User: What chemical problem does this site on a rhodanese-like domain-containing protein from a Halobacteriales archaeon pose?

Model: Its helices and loops mix greasy side chains with polar and charged ones, so a binder must cover the former without stranding the latter away from water. Every structure and binding effect here comes from computation, not experiment.

User: The target sequence is: MSKTGSITSMELNDKIEAGENVQIIDVRPEQDYISGHIPGSINLPLSHFARDISTITFEPSIVVVCAIGESSLQAIRLLNSYSAVPQETEILNLIGGYHHWIFSISPT

The starting design, a 75-residue minibinder, is: SRAEEDKRFAISFREDLQEYNEPDQLELFRDLLYNFLEEFAEEGEDEESEMTEEEIEELMEMYESIIERVEEKLQ

Predicted structure:
């Protein structure tokens, strides 16, 4: 059974700065991702999430991010039951999404 | 607002539906859409919800309409 929960912006930024292996999946539309995204994150837009999910190699620790931290919960529910996600995988929601993100972002 | 964002997602979902042709992809997409419907139903029972009853009803209708189209493609 995968472990689900939430993570704050400060906690996630601490993990990034510490060099921890965290797979950050950004479910925002592509244009939002290109405009600026959490460094190291990959884009899997929610509108074609189900179409493209099979292209992802999932890692043991995943954080899912959207604009405000609500729609990412629906993607997390899907990941929880998806066969390619190992049962031990930790899947966290970024609380408040990009709305609460005050740290570095990567420009396109 | 949250309701406006969920409506924009619905528009994107409806537009991208034509790119879903494989049955297993369509089934997964339907599961995702049902996750949204469950959230909207929970919001309708929550007195502290940021969304009005009208907004919730409109969202549920939009997402149910998309699910209907998905099910037509699965048939």
């Amino acid at each position: 059974m995968s472990k689900t929960g939430s993570i704050t912006s400060m906690e996630l930024n601490d993990k990034i700065e510490a060099g921890e292996n965290v797979q950050i999946i950004d479910v925002r539309p592509e244009q939002d991702y290109i405009s600026g995204h959490i460094p190291g994150s990959i884009n899997l837009p929610l509108s074609h999430f189900a179409r493209d999910i099979s292209t992802i190699t999932f890692e043991p620790s995943i954080v899912v991010v959207c604009a405000i931290g609500e729609s990412s919960l629906q993607a997390i529910r899907l990941l929880n039951s998806y066969s390619a996600v190992p049962q031990e995988t930790e899947i966290l929601n970024l609380i408040g999404g990009y709305h609460h993100w005050i740290f570095s972002i990567s420009p396109t | 607002s949250r309701a406006e964002e969920d409506k924009r997602f619905a528009i994107s979902f409806r537009e991208d539906l034509q790119e879903y042709n494989e049955p297993d992809q369509l089934e997964l997409f339907r599961d995702l859409l049902y996750n949204f419907l469950e959230e909207f139903a929970e919001e309708g029972e929550d007195e502290e919800s940021e969304m009005t009853e009208e907004e919730i009803e409109e969202l549920m209708e939009m997402y149910e309409s998309i699910i209907e189209r998905v099910e037509e493609k699965l048939q």

Is binding enhanced by the binder mutations Leu28Met and Phe36Ser?

Model: No, predicted binding is greatly diminished. In the binder's second helix, Leu28 rests on target Ala50, Leu78 and Tyr82, and Phe36 on target Leu46, Ser71 and Gln74. The variant has no reliable placement, perhaps because serine leaves the ring's space empty. The starting sequence remains the working design.

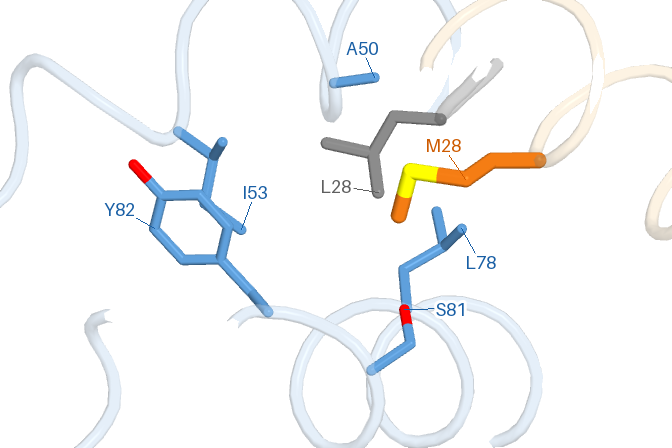
Leu28Met near target Ala50, Leu78 and Tyr82, with the old side chain gray, the new one orange and target residues blue. Each close-up shows one of several predicted models, with close polar atoms joined by dashes; the text goes by what most predictions agree on, which may be fewer bonds.

User: Is Phe9Met with Phe13His a gain or a loss?

Model: Seemingly a large loss in predicted binding. Both rings project from the first helix onto target Leu46, with Phe9 also meeting target Ser71 and Phe13 target Ser47. No dependable complex emerges; a flexible chain and a polar ring may cover that leucine poorly.

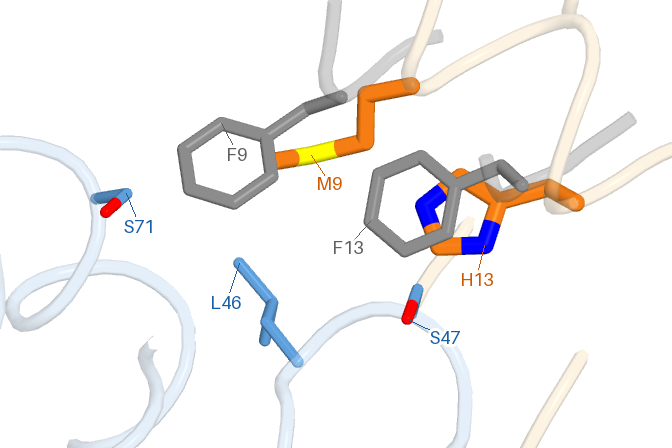
Phe9Met and Phe13His near target Leu46, Ser47 and Ser71.

User: Any binding penalty from Glu5Met with Leu28Phe?

Model: Yes, a heavy predicted penalty, with no convincing placement. Glu5, in the first helix, only grazes target Ala67 and Ile68. Leu28 is more engaged, so a poor fit of the ring there is plausible, though unproven.

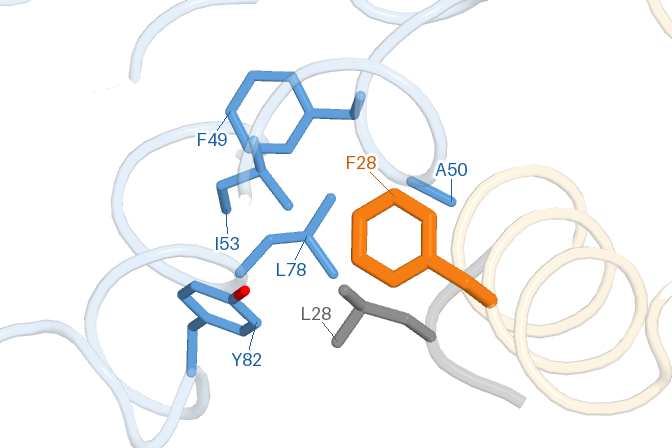
Leu28Phe near target Ala50, Leu78 and Tyr82.

User: True or false: Glu5Met with Phe13Val strengthens binding.

Model: False; predicted binding gets much weaker, and the binder's position is uncertain. Valine may be too short to replace Phe13 against target Leu46 and Ser47, but Glu5Met, present in both these losses, could also contribute.

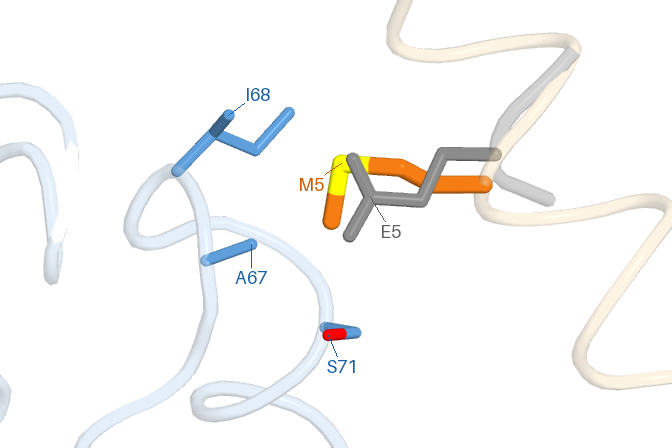
Glu5Met near target Ala67, Ile68 and Ser71, with the variant overlaid on the earlier design's pose.

User: Is the Asp16Ser and Gln25Met variant going to bind worse?

Model: Yes, far worse in the prediction. Asp16, in the first helix, hydrogen-bonds to target Ser47 and His48; Gln25, in the second, to the backbone of target Arg51. Methionine's side chain cannot replace that bond, but without a trustworthy complex the cause stays open.

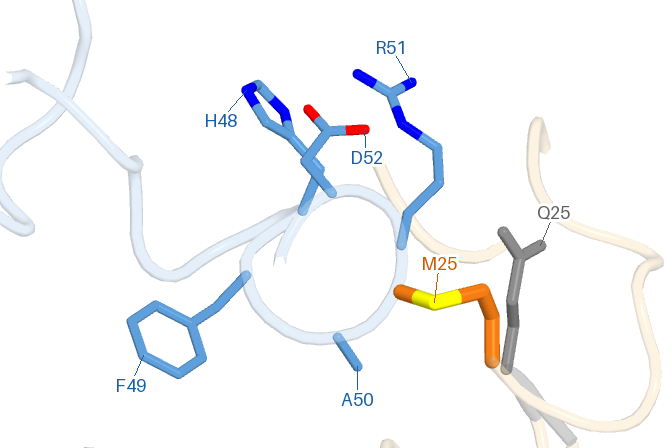
Gln25Met near target Ala50 and Arg51, with the variant overlaid on the earlier design's pose.

User: What's the likely effect of Phe9Leu with Phe36Leu?

Model: A large predicted loss, with no settled binding arrangement. Both original rings contact target Leu46 and Ser71. Leucine keeps their greasiness, which suggests that size or shape matters at one position at least.

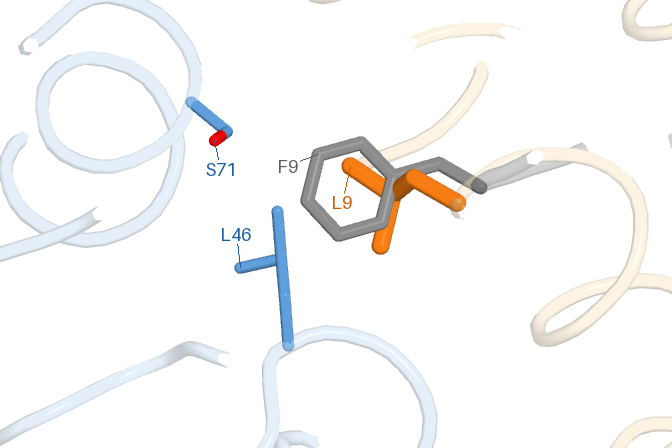
Phe9Leu near target Leu46 and Ser71.

User: Do Glu19Ala and Phe36Lys enhance binding?

Model: No, predicted binding is sharply diminished, and no reliable complex forms. Alanine removes the first-helix salt bridge from Glu19 to target Arg51, while lysine brings charge where a ring covers target Leu46. Either could be costly.

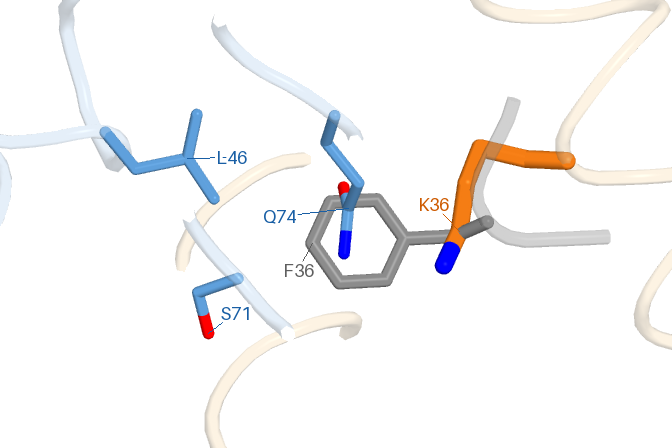
Phe36Lys near target Leu46, Ser71 and Gln74.

User: Gain or loss for Phe9Arg with Phe36Leu?

Model: A large predicted loss, again without a credible placement. Both rings leave target Leu46, and arginine's charge seems ill suited to that greasy neighbour.

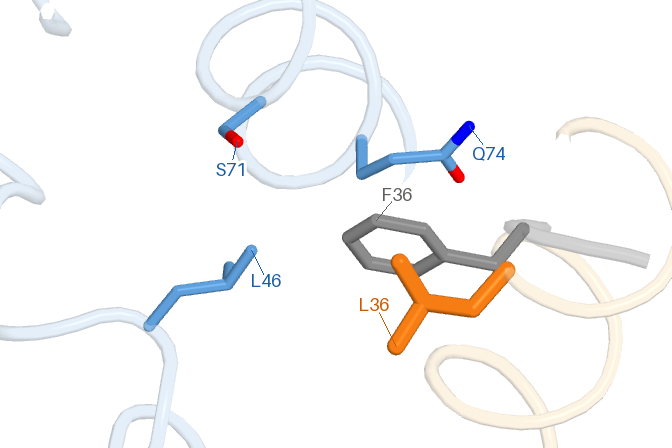
Phe36Leu near target Leu46, Ser71 and Gln74.

User: Any penalty from Phe9Ile with Asn35Phe?

Model: Yes, a severe one in the prediction. Asn35, in the second helix, lies against target Gln74 and Arg77 and hydrogen-bonds to the former's backbone. The variant gives up that bond and shrinks the side chain on target Leu46, but its placement is too uncertain to assign blame.

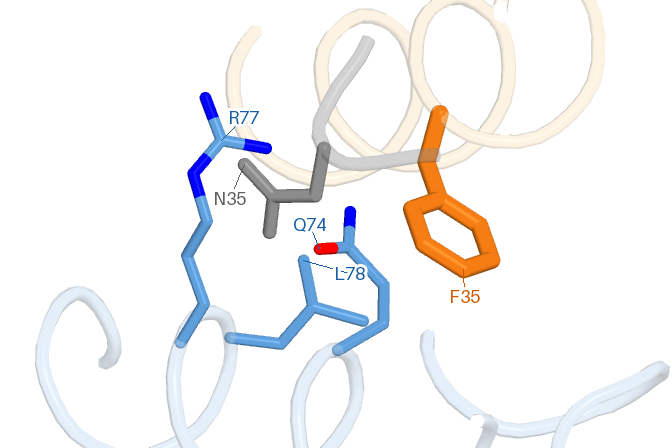
Asn35Phe near target Gln74, Arg77 and Leu78.

User: True or false: Glu19Thr with Leu28Ile improves binding.

Model: False; predicted binding gets weaker. Ile28 keeps leucine's partners, but Thr19 loses the salt bridge to target Arg51, a plausible cause. Although binder Phe29 gains contact with target Ala50, binder Asp16 loses its bond to target Ser47, and binder Arg2 its packing on target Ile68 and Glu70.

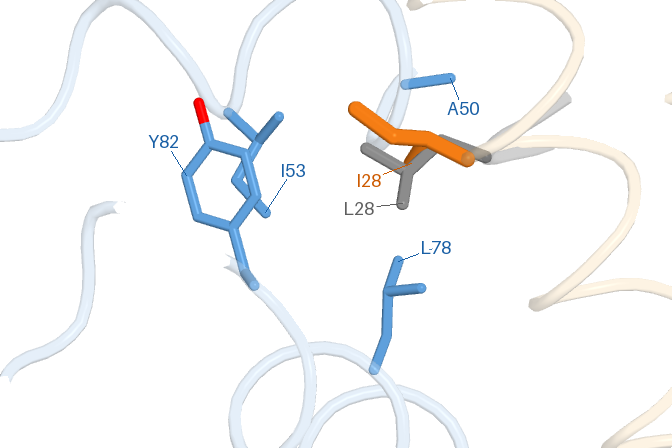
Leu28Ile near target Ala50, Leu78 and Tyr82.

User: Will Ser12Glu with Asn35Phe bind worse?

Model: No, it is predicted to bind better, and becomes the working design. Phe35 gives up the backbone hydrogen bond but keeps target Gln74 and Arg77 and reaches target Leu78, which binder Leu28 releases. Position 12, in the first helix, only skims the target before and after. The ring's nonpolar coverage is the likelier explanation, though it is not isolated.

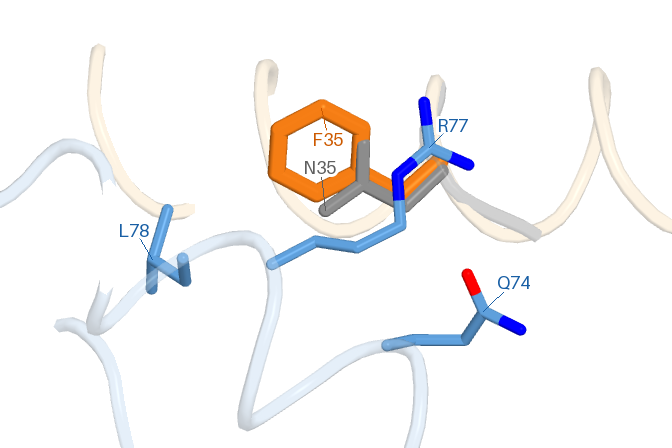
Asn35Phe beside target Gln74, Arg77 and Leu78.

User: What should I expect from Asp16Ala with Gln25Glu?

Model: A predicted gain, so both carry forward. Ala16 packs against target Ser47 and His48 in place of hydrogen bonding, while binder Glu19 picks up a bond to that histidine and binder Phe29 meets target Ala50. Glu25 loses the backbone bond but stays against target Arg51, whose positive charge may suit it.

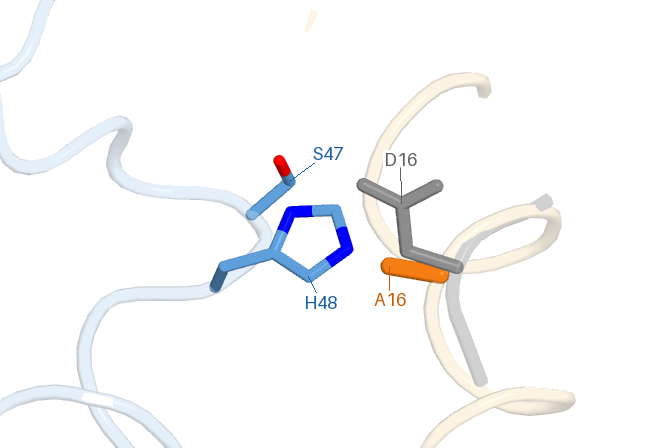
Asp16Ala near target Ser47 and His48.

User: Is binding enhanced by Asp6His with Gln18Lys?

Model: No, it is essentially unaltered in the prediction, so neither is kept. These first-helix positions make no lasting target contact before or after. Binder Arg2 and Glu5 slip off target Ile68 at little apparent cost.

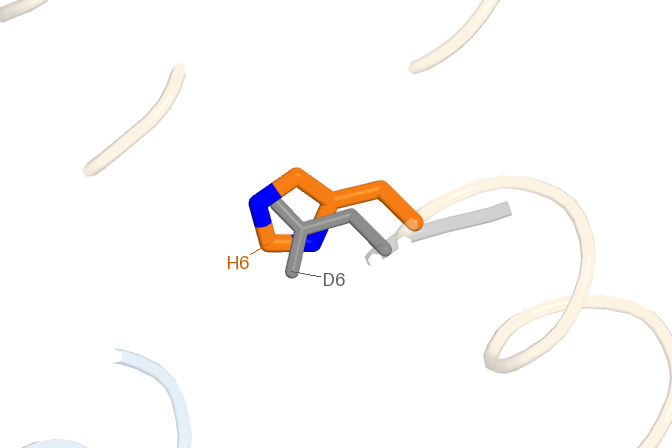
Asp6His, with no target residue close enough to draw.

User: Is Phe13Tyr with Leu32Val a gain or a loss?

Model: Seemingly a large loss in modelled binding. Tyr13 keeps target Leu46 and Ser47. Val32, in the second helix, keeps target Leu46 but swaps target Gln74 for Leu78, and binder Phe9 and Phe29 lose target Ser71 and Ala50, respectively. A crowded hydroxyl or an undersized valine might be responsible; the contacts hardly explain so large a drop.

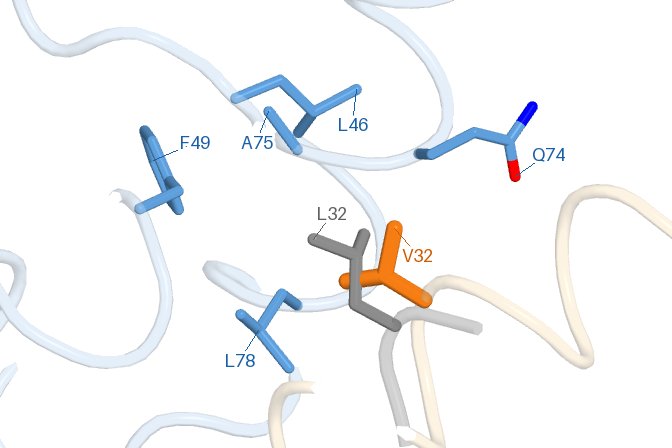
Leu32Val near target Leu46, Gln74 and Leu78.

User: Any penalty from Arg2Val with Leu32Phe?

Model: None predicted, and no bonus either, so the working design stands. Phe32 adds target Phe49, Ala50, Ala75 and Leu78 to leucine's partners. However, Val2, at the start of the first helix, abandons target Ile68 and Glu70, and binder Phe9 and Phe36 leave target Ser71. Gains and losses may cancel.

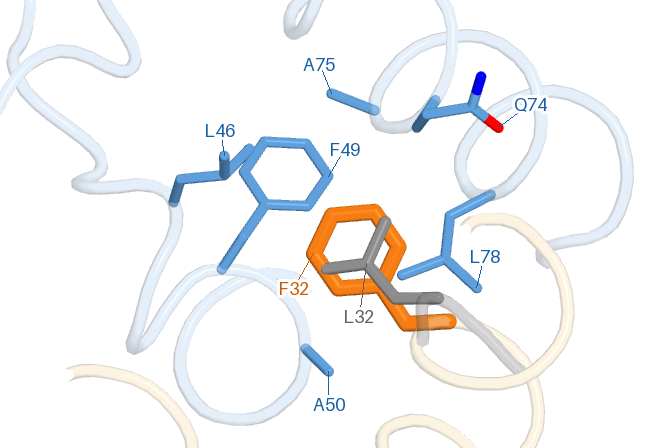
Leu32Phe among target Leu46, Phe49, Ala50, Gln74, Ala75 and Leu78.

User: True or false: Glu5Arg with Ala16Asn strengthens binding.

Model: False; predicted binding weakens. Arg5 keeps target Ile68 but lacks the hydrogen bond Glu5 makes to target Ser71 in the working design. Asn16 only brushes target Ser47 and His48, and binder Glu19 stops packing on that histidine. Alanine may allow a closer fit here.

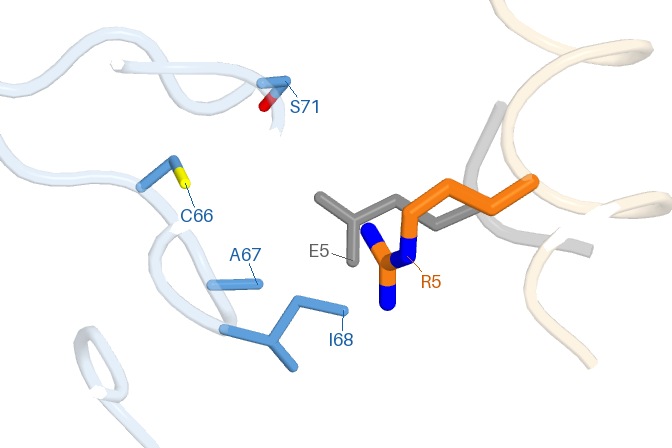
Glu5Arg near target Ile68 and Ser71.

User: Is Glu25Trp with Phe35Val going to bind worse?

Model: Yes, much worse by prediction, with no dependable placement. Tryptophan puts bulk where glutamate meets target Arg51, and valine probably cannot span target Gln74, Arg77 and Leu78 as the ring does.

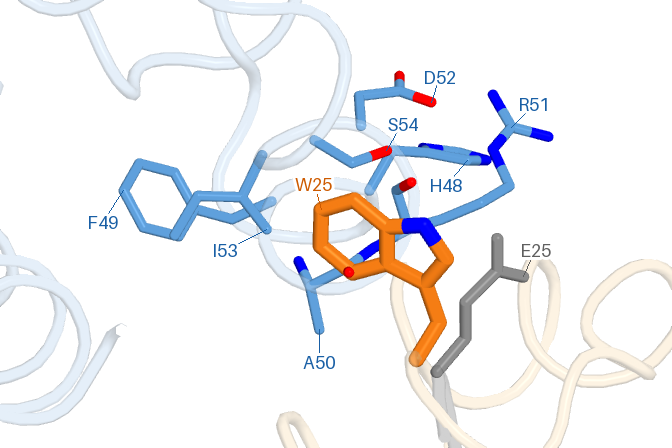
Glu25Trp near target Arg51, with the variant overlaid on the earlier design's pose.

User: What's the likely effect of Phe9Ile with Asp31Gln?

Model: A predicted gain, making this the working design. In the second helix, Asp31 scarcely reaches target Leu78, whereas the longer, neutral Gln31 lies against it and hydrogen-bonds to target Ser81. Binder Leu32 shifts from target Leu46 to Leu78. Ile9 keeps target Leu46 but releases Ser71. Phe9Ile and Asn35Phe now coexist despite their earlier loss together, so their effects seem to depend on the surrounding mutations.

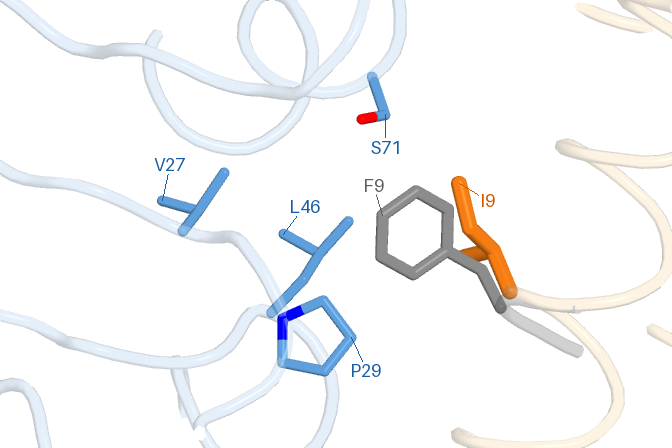
Phe9Ile near target Pro29, Leu46 and Ser71.

User: Do Arg2Met and Glu38His enhance binding?

Model: No, predicted binding is essentially unaltered, and neither is kept. Position 2 only grazes the target either way. His38, in the second helix, loses glutamate's salt bridge to target Arg77, suggesting that this pairing adds little.

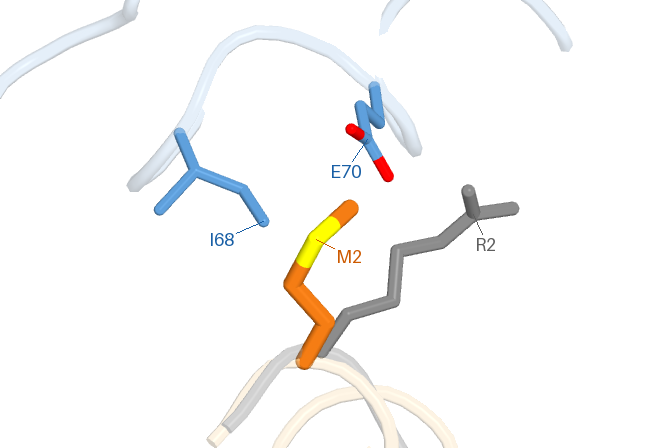
Arg2Met near target Ile68 and Glu70.

User: Which design comes out best overall?

Model: The one carrying Phe9Ile, Ser12Glu, Asp16Ala, Gln25Glu, Asp31Gln and Asn35Phe. It is predicted to bind far better than the start, with a confidently modelled interface.

Its sequence is: SRAEEDKRIAIEFREALQEYNEPDELELFRQLLYFFLEEFAEEGEDEESEMTEEEIEELMEMYESIIERVEEKLQ

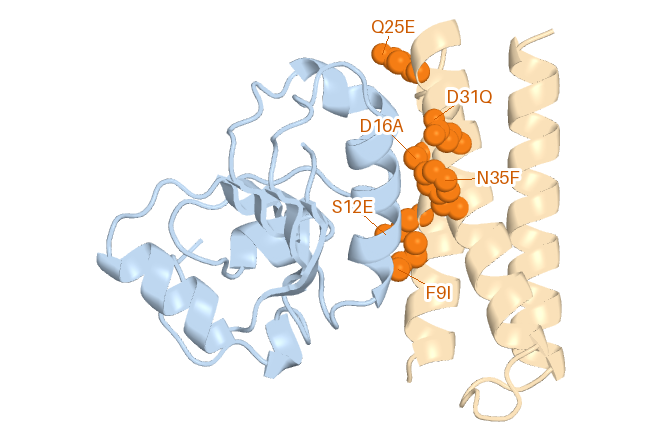
The final complex, with the target pale blue, the binder pale orange and side chains that differ from the start as orange spheres.

User: What does this target want from a binder?

Model: The predictions favor nonpolar cover for two target leucines. Binder Ile9, Phe13 and Phe36 cover target Leu46, while binder Gln31, Leu32 and Phe35 cover target Leu78, with the glutamine also bonding to target Ser81. Binder Leu28 and Phe29 meet target Ala50.

Along the polar edge, they favor a small Ala16 against target Ser47, an acidic Glu19 engaging target His48 and Arg51, and Glu25 beside that arginine. Binder Tyr20, in the connecting loop, bonds to the backbone of target Ser47 and Arg51, though no variant tests it. Binder positions 2, 6, 18 and 38 appear more tolerant.

The predictions discourage replacing binder Phe13, Glu19, Leu28 or Phe36, shrinking Leu32 or Phe35, and placing charge against target Leu46. Because the mutations come in pairs, these preferences are inferences rather than isolated effects.